# Nanobody variants against phosphoribosyl-AMP cyclohydrolase

Target, bacterial phosphoribosyl-AMP cyclohydrolase: MTTDPIEPKCREQGSEFLPKFDSNGLLSAVVTHAETAEVLMVAFMDREALDATIASGEAHFHSRSRGRLWKKGESSGHVLKVAEIGVDCDQDALVLRCHPQGPTCHTGAASCFYRRLEDGSLHRV

Starting nanobody binder, numbered sequentially like the target: QLQLVESGGGLVQPGGSLRLSCEASGSISSISATAWYRQAPGKQRELVAWILREGGTGYADSVKGRFTISRDNAKNTVYLQMNSLRPEDTAIYYCAASTLVYRTLTRHWGKGTPVTVSS

In silico complex, binder last:
Amino acid sequence: MTTDPIEPKCREQGSEFLPKFDSNGLLSAVVTHAETAEVLMVAFMDREALDATIASGEAHFHSRSRGRLWKKGESSGHVLKVAEIGVDCDQDALVLRCHPQGPTCHTGAASCFYRRLEDGSLHRV
Amino acid sequence: QLQLVESGGGLVQPGGSLRLSCEASGSISSISATAWYRQAPGKQRELVAWILREGGTGYADSVKGRFTISRDNAKNTVYLQMNSLRPEDTAIYYCAASTLVYRTLTRHWGKGTPVTVSS
């Protein structure tokens, strides 16, 4: 039994915001820097996290490890202020263009993508 | 331009109740969501509750079951009913509106209304 009765054409070609959550109730969210377009992190949102993000203008995600709502930077103050929300073609992933209020990665790096695979091993960029 | 005015704060005993109001005026048609935040001394401003234009609501874990957000569209007012108040709920409470104009998400803030929970 499908839990999503909406036809693919409605999401792909219509103008209505109809986010599509997977069987775990999640969709992907890519965070980019609003000015540089640099990818800062990737995380997952459920309906609650998406709604909280829209309501607050600050990025919220679903913590898969804790099973609950997680506001990026809640403890540190390093929040991600959302300037724009992009939606992919079938509406099952989002791009959050953000103004970070400090390092995005818990390691202190500006981006969680601070390493590159080179010749089979990871090197800092 | 969008204006938000909070009211209803004050001093209350633990276990008591308060109802905060946030009246919106001006360019209200672009509001996609209204939220309540709070900021205790020395702490960062935290999201407490929200209500979307379409009626969906949500709450921070710390207030679930005690606080209720609601809206009166005729008065352009969003309410936060706060029950079973605790000393840790002491804060300045801010109303904020999220507006989406074209593709830009913007946040607008009220001035805040103080709430003190103490004996």
């Amino acid at each position: 039994m499908t839990t999503d009765p909406i036809e693919p054409k409605c999401r792909e070609q219509g103008s209505e915001f109809l986010p599509k959550f997977d069987s775990n109730g999640l969709l992907s969210a890519v965070v980019t820097h609003a000015e540089t377009a640099e990818v800062l992190m990737v995380a997952f949102m459920d309906r609650e996290a998406l709604d909280a993000t829209i309501a607050s203008g600050e990025a919220h995600f679903h913590s898969r490890s804790r099973g609950r709502l997680w506001k990026k930077g809640e403890s540190s103050g390093h929040v991600l202020k959302v300037a724009e929300i992009g939606v992919d073609c079938d509406q099952d992933a989002l791009v959050l263009r953000c103004h970070p209020q400090g390092p995005t990665c818990h390691t202190g790096a500006a981006s969680c993508f601070y390493r590159r695979l080179e010749d089979g091993s990871l090197h800092r960029v | 331009q969008l204006q938000l005015v909070e009211s209803g704060g004050g001093l209350v005993q633990p276990g008591g109740s308060l109802r905060l109001s946030c009246e919106a005026s001006g360019s209200i048609s672009s509001i996609s969501a209204t939220a309540w935040y709070r900021q205790a001394p020395g702490k960062q401003r935290e999201l407490v509750a929200w209500i979307l234009r379409e009626g969906g609501t949500g709450y921070a874990d710390s207030v679930k079951g005690r606080f209720t957000i609601s809206r009166d569209n005729a008065k352009n007012t969003v309410y936060l009913q706060m029950n079973s108040l605790r000393p840790e709920d002491t804060a300045i409470y801010y109303c904020a509106a999220s507006t989406l104009v074209y593709r830009t998400l913007t946040r607008h803030w009220g001035k805040g209304t103080p709430v003190t929970v103490s004996s």

All structures, and all gains, losses and ties in binding, were computed rather than measured.

## 1. L52→T

For L52→T, predicted binding was greatly improved relative to the starting design, which could not be placed reliably on the target. In the mutant, T52 of CDR2 rested against the target's helical residue D51. The shorter, more polar threonine may have suited this acidic neighbour better than leucine. This mutant became the incumbent, the best design so far.

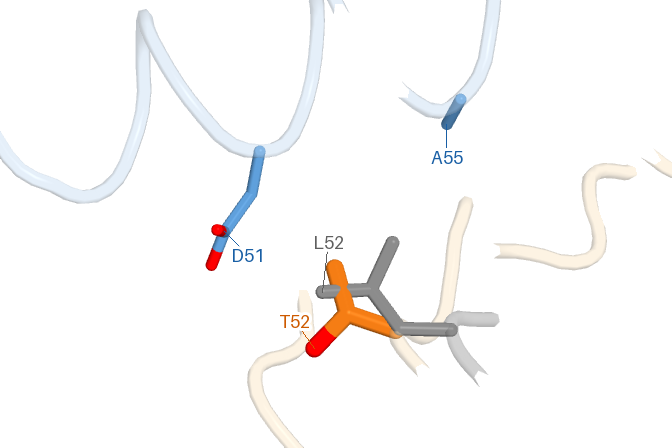
L52→T beside target D51 and A55, with the old side chain gray, the new one orange and target residues blue. The close-ups each come from a single predicted structure, whose polar contacts are dashed; a bond that most other predictions lack is treated as absent in the text.

## 2. T104→K and R107→Q

The mutant carrying T104→K and R107→Q was predicted to bind better. In CDR3, residue 104 only grazed target A83, before and after. Q107 gave up arginine's salt bridge to target E58, kept its hydrogen bond to the S56 backbone and added one to the A55 backbone. Binder L105 also gained contact with target G57. These additions may have outweighed the lost charge pair, and both replacements were kept.

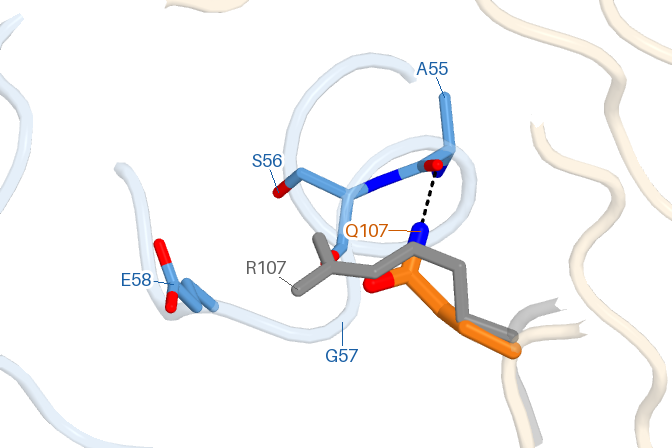
R107→Q beside target A55, S56, G57 and E58.

## 3. W50→S and Q107→I

The W50→S and Q107→I replacements sharply reduced predicted affinity. In CDR2, W50 had covered target D51, A52, A55 and L69, whereas serine scarcely reached A55. I107 lay against target S56 and G57 but could not supply glutamine's hydrogen bonds, and binder S98 lost its bond to the target's A55 backbone. Either replacement could have been costly, and neither was kept.

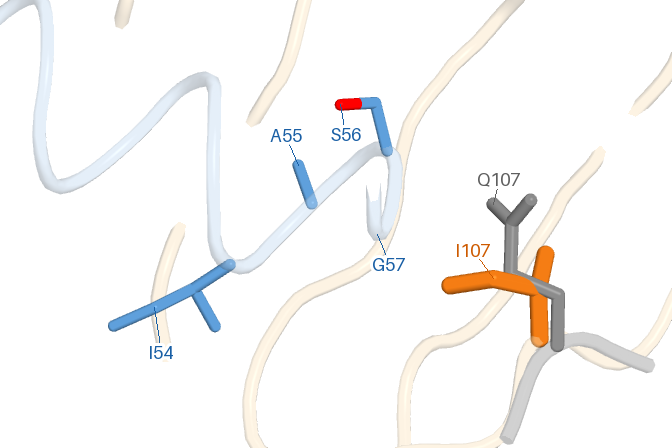
Q107→I beside target I54, A55, S56 and G57.

## 4. S32→V and T34→M

With S32→V and T34→M, computed binding improved relative to the incumbent. In CDR1, serine had only brushed target I54, while valine packed against it, a plausible hydrophobic gain. Residue 34 made no lasting target contact in either form, although an indirect contribution remained possible. Binder Q107 took over the contact with target G57 from L105, and binder S98 and Q107 lost their hydrogen bonds to target A55. Both replacements were carried forward.

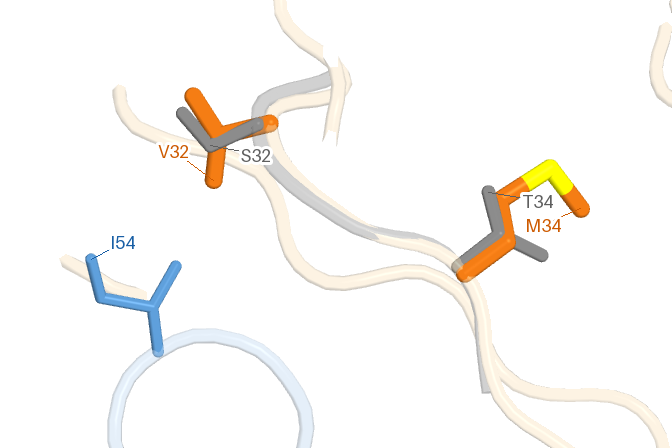
S32→V and T34→M with target I54.

## 5. A33→I

The A33→I mutant was predicted to bind far worse. Alanine in CDR1 had fitted against I54 and A55 of the target helix. Isoleucine also reached D51, and other contacts formed elsewhere, but binder V32, W50 and S98 lost their packing against target I54, L69 and A55, respectively. The larger side chain probably wedged a close-fitting interface out of position. A33 was retained.

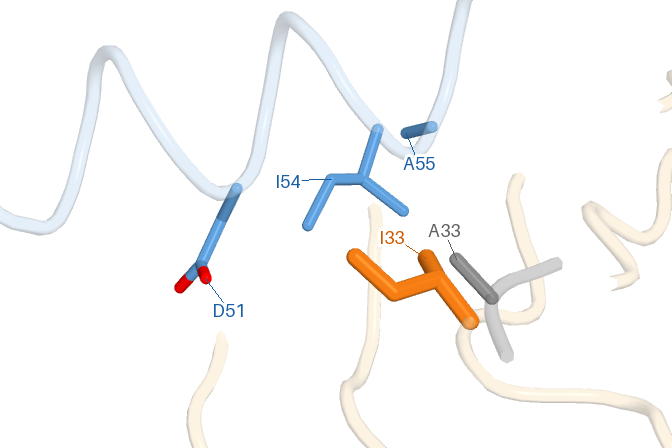
A33→I beside target D51, I54 and A55.

## 6. L105→V

The L105→V replacement reduced predicted affinity. Leucine in CDR3 had leaned on V82 of a target strand while its backbone hydrogen-bonded to that of A83. Valine preserved the bond but contacted A83 and I85 in place of V82, suggesting that leucine's longer reach was useful. The incumbent stood.

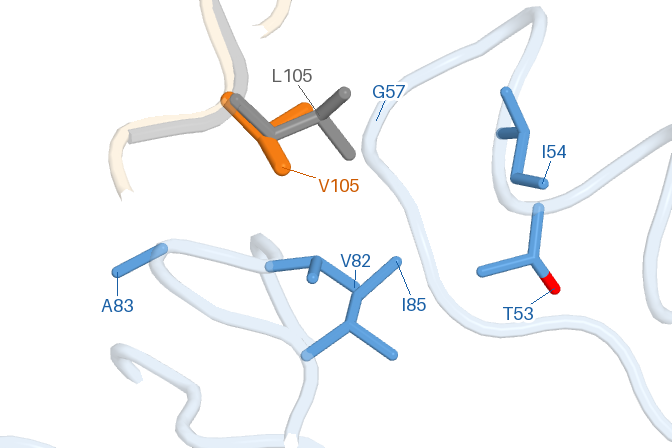
L105→V beside target V82, A83 and I85.

## 7. S98→I and Q107→S

For S98→I with Q107→S, modelled binding was greatly weakened relative to the incumbent. S98 in CDR3 had hydrogen-bonded to the backbone of target I54. Isoleucine touched I54, A55 and S56 but had no hydroxyl to make that bond. Meanwhile, S107 hardly reached target S56, where glutamine had lain across S56 and G57. Both losses may have mattered, and the pair was discarded.

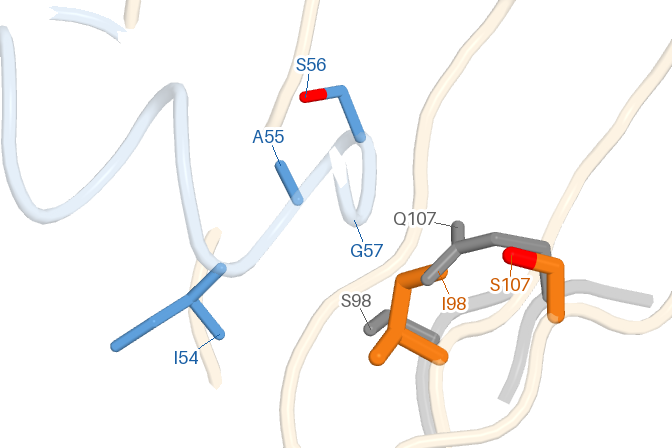
S98→I and Q107→S beside target I54, A55, S56 and G57.

## 8. S98→T and L105→F

The mutant combining S98→T and L105→F was expected to bind worse. T98 retained a hydroxyl and bonded to the target backbone at I54 and A55. F105, however, shifted onto target I85, giving up the V82 contact and the A83 backbone bond. Binder D61 gained a salt bridge to target R68, while binder Q107 left target G57. Poorer strand pairing was a plausible cause, though threonine's added bulk could also have contributed. Neither replacement was kept.

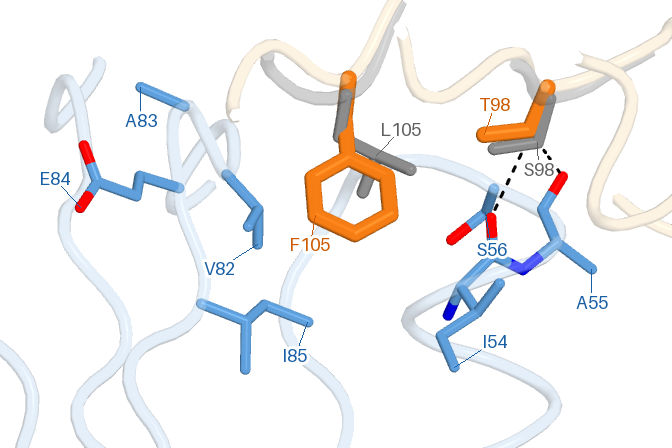
S98→T and L105→F with target I54, A55, V82, A83 and I85.

## 9. V32→Y and M34→T

The V32→Y and M34→T replacements lowered computed affinity. Tyrosine lay against target I54 as valine had, and residue 34 still had no persistent partner on the target. The contacts therefore did not explain the decline. V32 and M34 stayed.

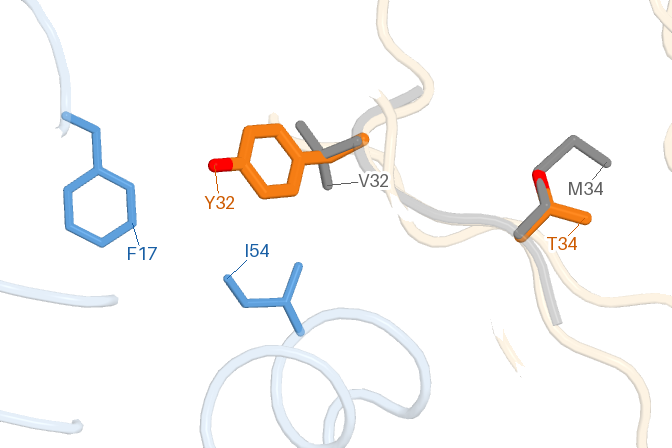
V32→Y and M34→T with target F17 and I54.

## 10. S98→V

With S98→V, predicted binding fell far below that of the incumbent. Valine sat against target A55 and S56 but lost the hydrogen bond to the I54 backbone. Binder Q107 left target G57 and bonded to S56 and E58, and binder L105 reached target I85, without making up the deficit. This single replacement suggested that position 98 needed a small side chain with a hydroxyl. Serine was retained.

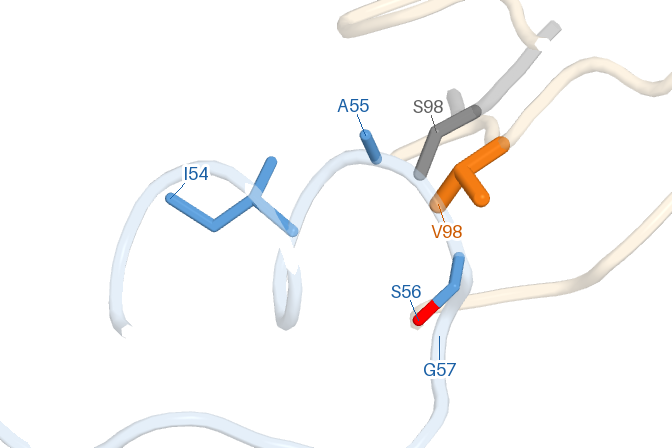
S98→V beside target I54, A55, S56 and G57.

## 11. G56→Y and L105→F

The mutant bearing G56→Y and L105→F was predicted to bind less well. In CDR2, glycine had only skimmed target D51, whereas tyrosine packed against R47 and D51. F105 kept the backbone bond to target A83 this time, but exchanged V82 for I54 and I85. Loss of V82 contact again accompanied a decline, although the tyrosine's effect could not be separated. The incumbent remained.

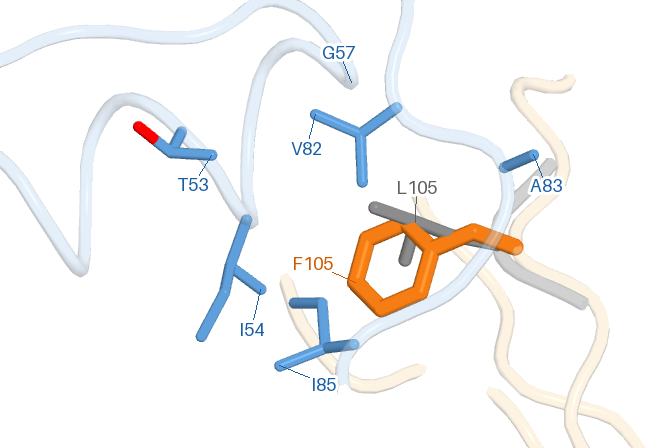
L105→F beside target I54, V82, A83 and I85.

## 12. A33→L and W50→K

The A33→L and W50→K replacements severely reduced predicted affinity, and no reliable binding arrangement emerged. A33 and W50 had together covered the target helix around A55. Leucine may have crowded this surface, and flexible, charged lysine was probably a poor substitute for a broad aromatic ring, but no new contacts were available to test either idea. Both were rejected.

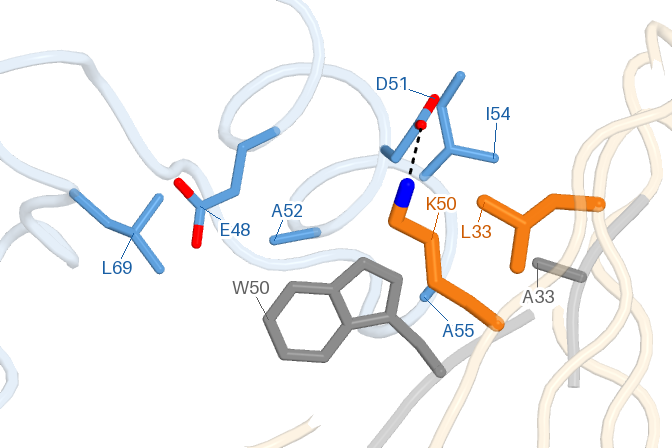
A33→L and W50→K with target D51, A52, I54, A55 and L69.

## 13. V32→E and Q107→H

For V32→E with Q107→H, computed binding was weakened relative to the incumbent. E32 made only glancing contact with target I54, a hydrophobic partner ill suited to a carboxylate. H107 rested on target S56 and hydrogen-bonded to its backbone but no longer covered G57. Either loss of packing might have been responsible, and neither replacement was adopted.

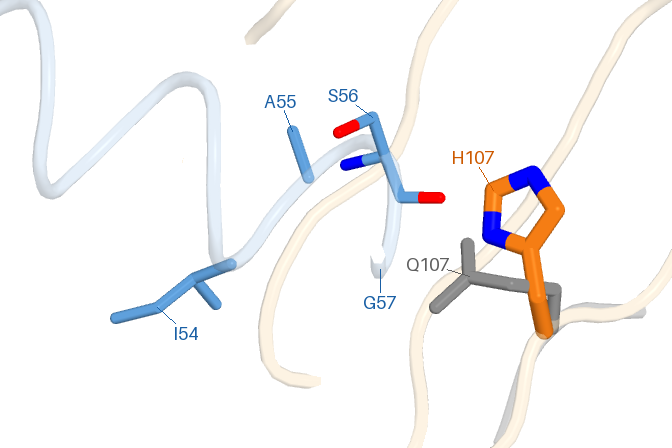
Q107→H beside target I54, A55, S56 and G57.

## 14. K104→S

The K104→S mutant was predicted to bind about as well as the incumbent. Serine, like lysine and the original threonine, merely brushed target A83, so this side chain appeared to matter little. That hinted, without proving it, that R107→Q had supplied the gain in mutant 2. K104 stayed.

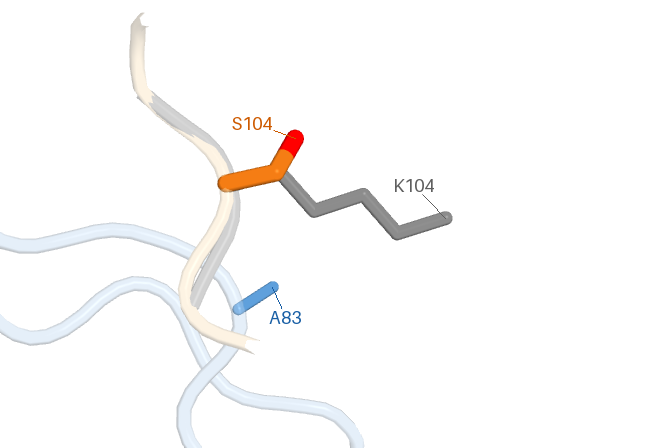
K104→S beside target A83.

## 15. R103→K and L105→I

The R103→K and L105→I replacements greatly reduced modelled affinity. In CDR3, K103 kept arginine's contact with target E84 and added a backbone hydrogen bond with I85. I105, however, lost the bond to target A83 and only grazed I54, V82 and A83. Binder S98 and Q107 also lost packing against target A55 and G57, respectively, although Q107 regained a bond to A55. Isoleucine's branching near the backbone may have displaced the loop, but its effect was not isolated. The incumbent held.

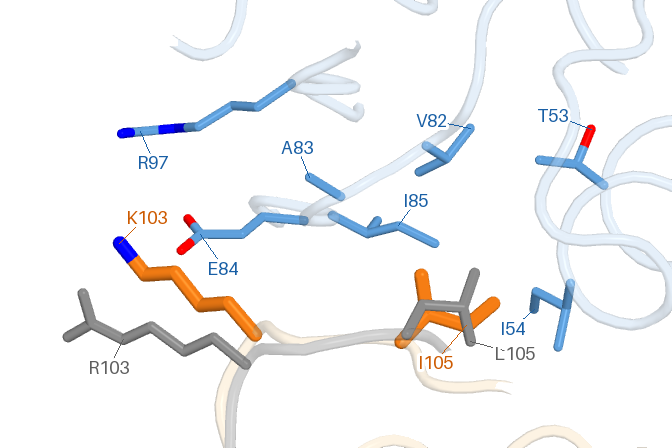
R103→K and L105→I with target I54, V82, A83, E84 and I85.

## The final design

Mutant 4 ranked highest overall and was predicted to bind far better than the start, with a confidently modelled interface. It carried S32→V, T34→M, L52→T, T104→K and R107→Q.

Final sequence: QLQLVESGGGLVQPGGSLRLSCEASGSISSIVAMAWYRQAPGKQRELVAWITREGGTGYADSVKGRFTISRDNAKNTVYLQMNSLRPEDTAIYYCAASTLVYRKLTQHWGKGTPVTVSS

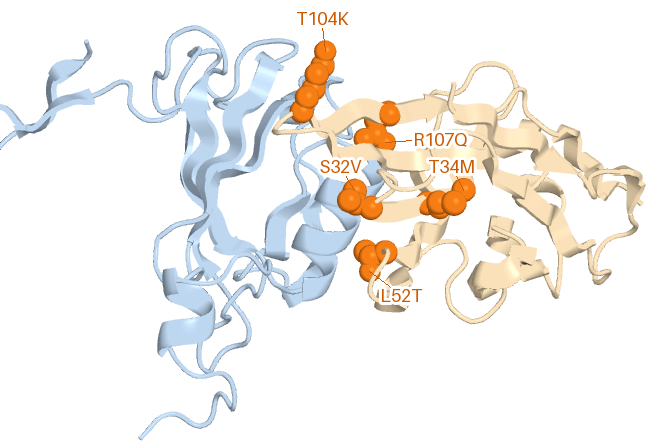
The final complex, with the target pale blue, the binder pale orange and side chains differing from the start as orange spheres.

## What the target wanted from a binder

The predictions favored a close fit to the target helix from D51 to S56. On the binder, this meant a broad aromatic residue at 50, a very small one at 33, compact threonine at 52 and probably a modest hydrophobic residue at 32. Serine at 98 bonded to the helix backbone, and glutamine at 107 covered the helix end. Framework residues Y37 and K64, never varied, added packing against target S56 and a salt bridge to target E48, respectively.

Along the target strand, the predictions favored leucine at binder position 105, reaching V82 while pairing with the A83 backbone. Binder R103 lay against target E84, and position 104 accepted lysine or serine. The changes to avoid were added bulk at 33, a branched hydrophobic residue at 98, a different shape at 105 and, judging from paired replacements only, loss of the ring at 50. New contacts elsewhere did not rescue predicted binding when these features were disturbed.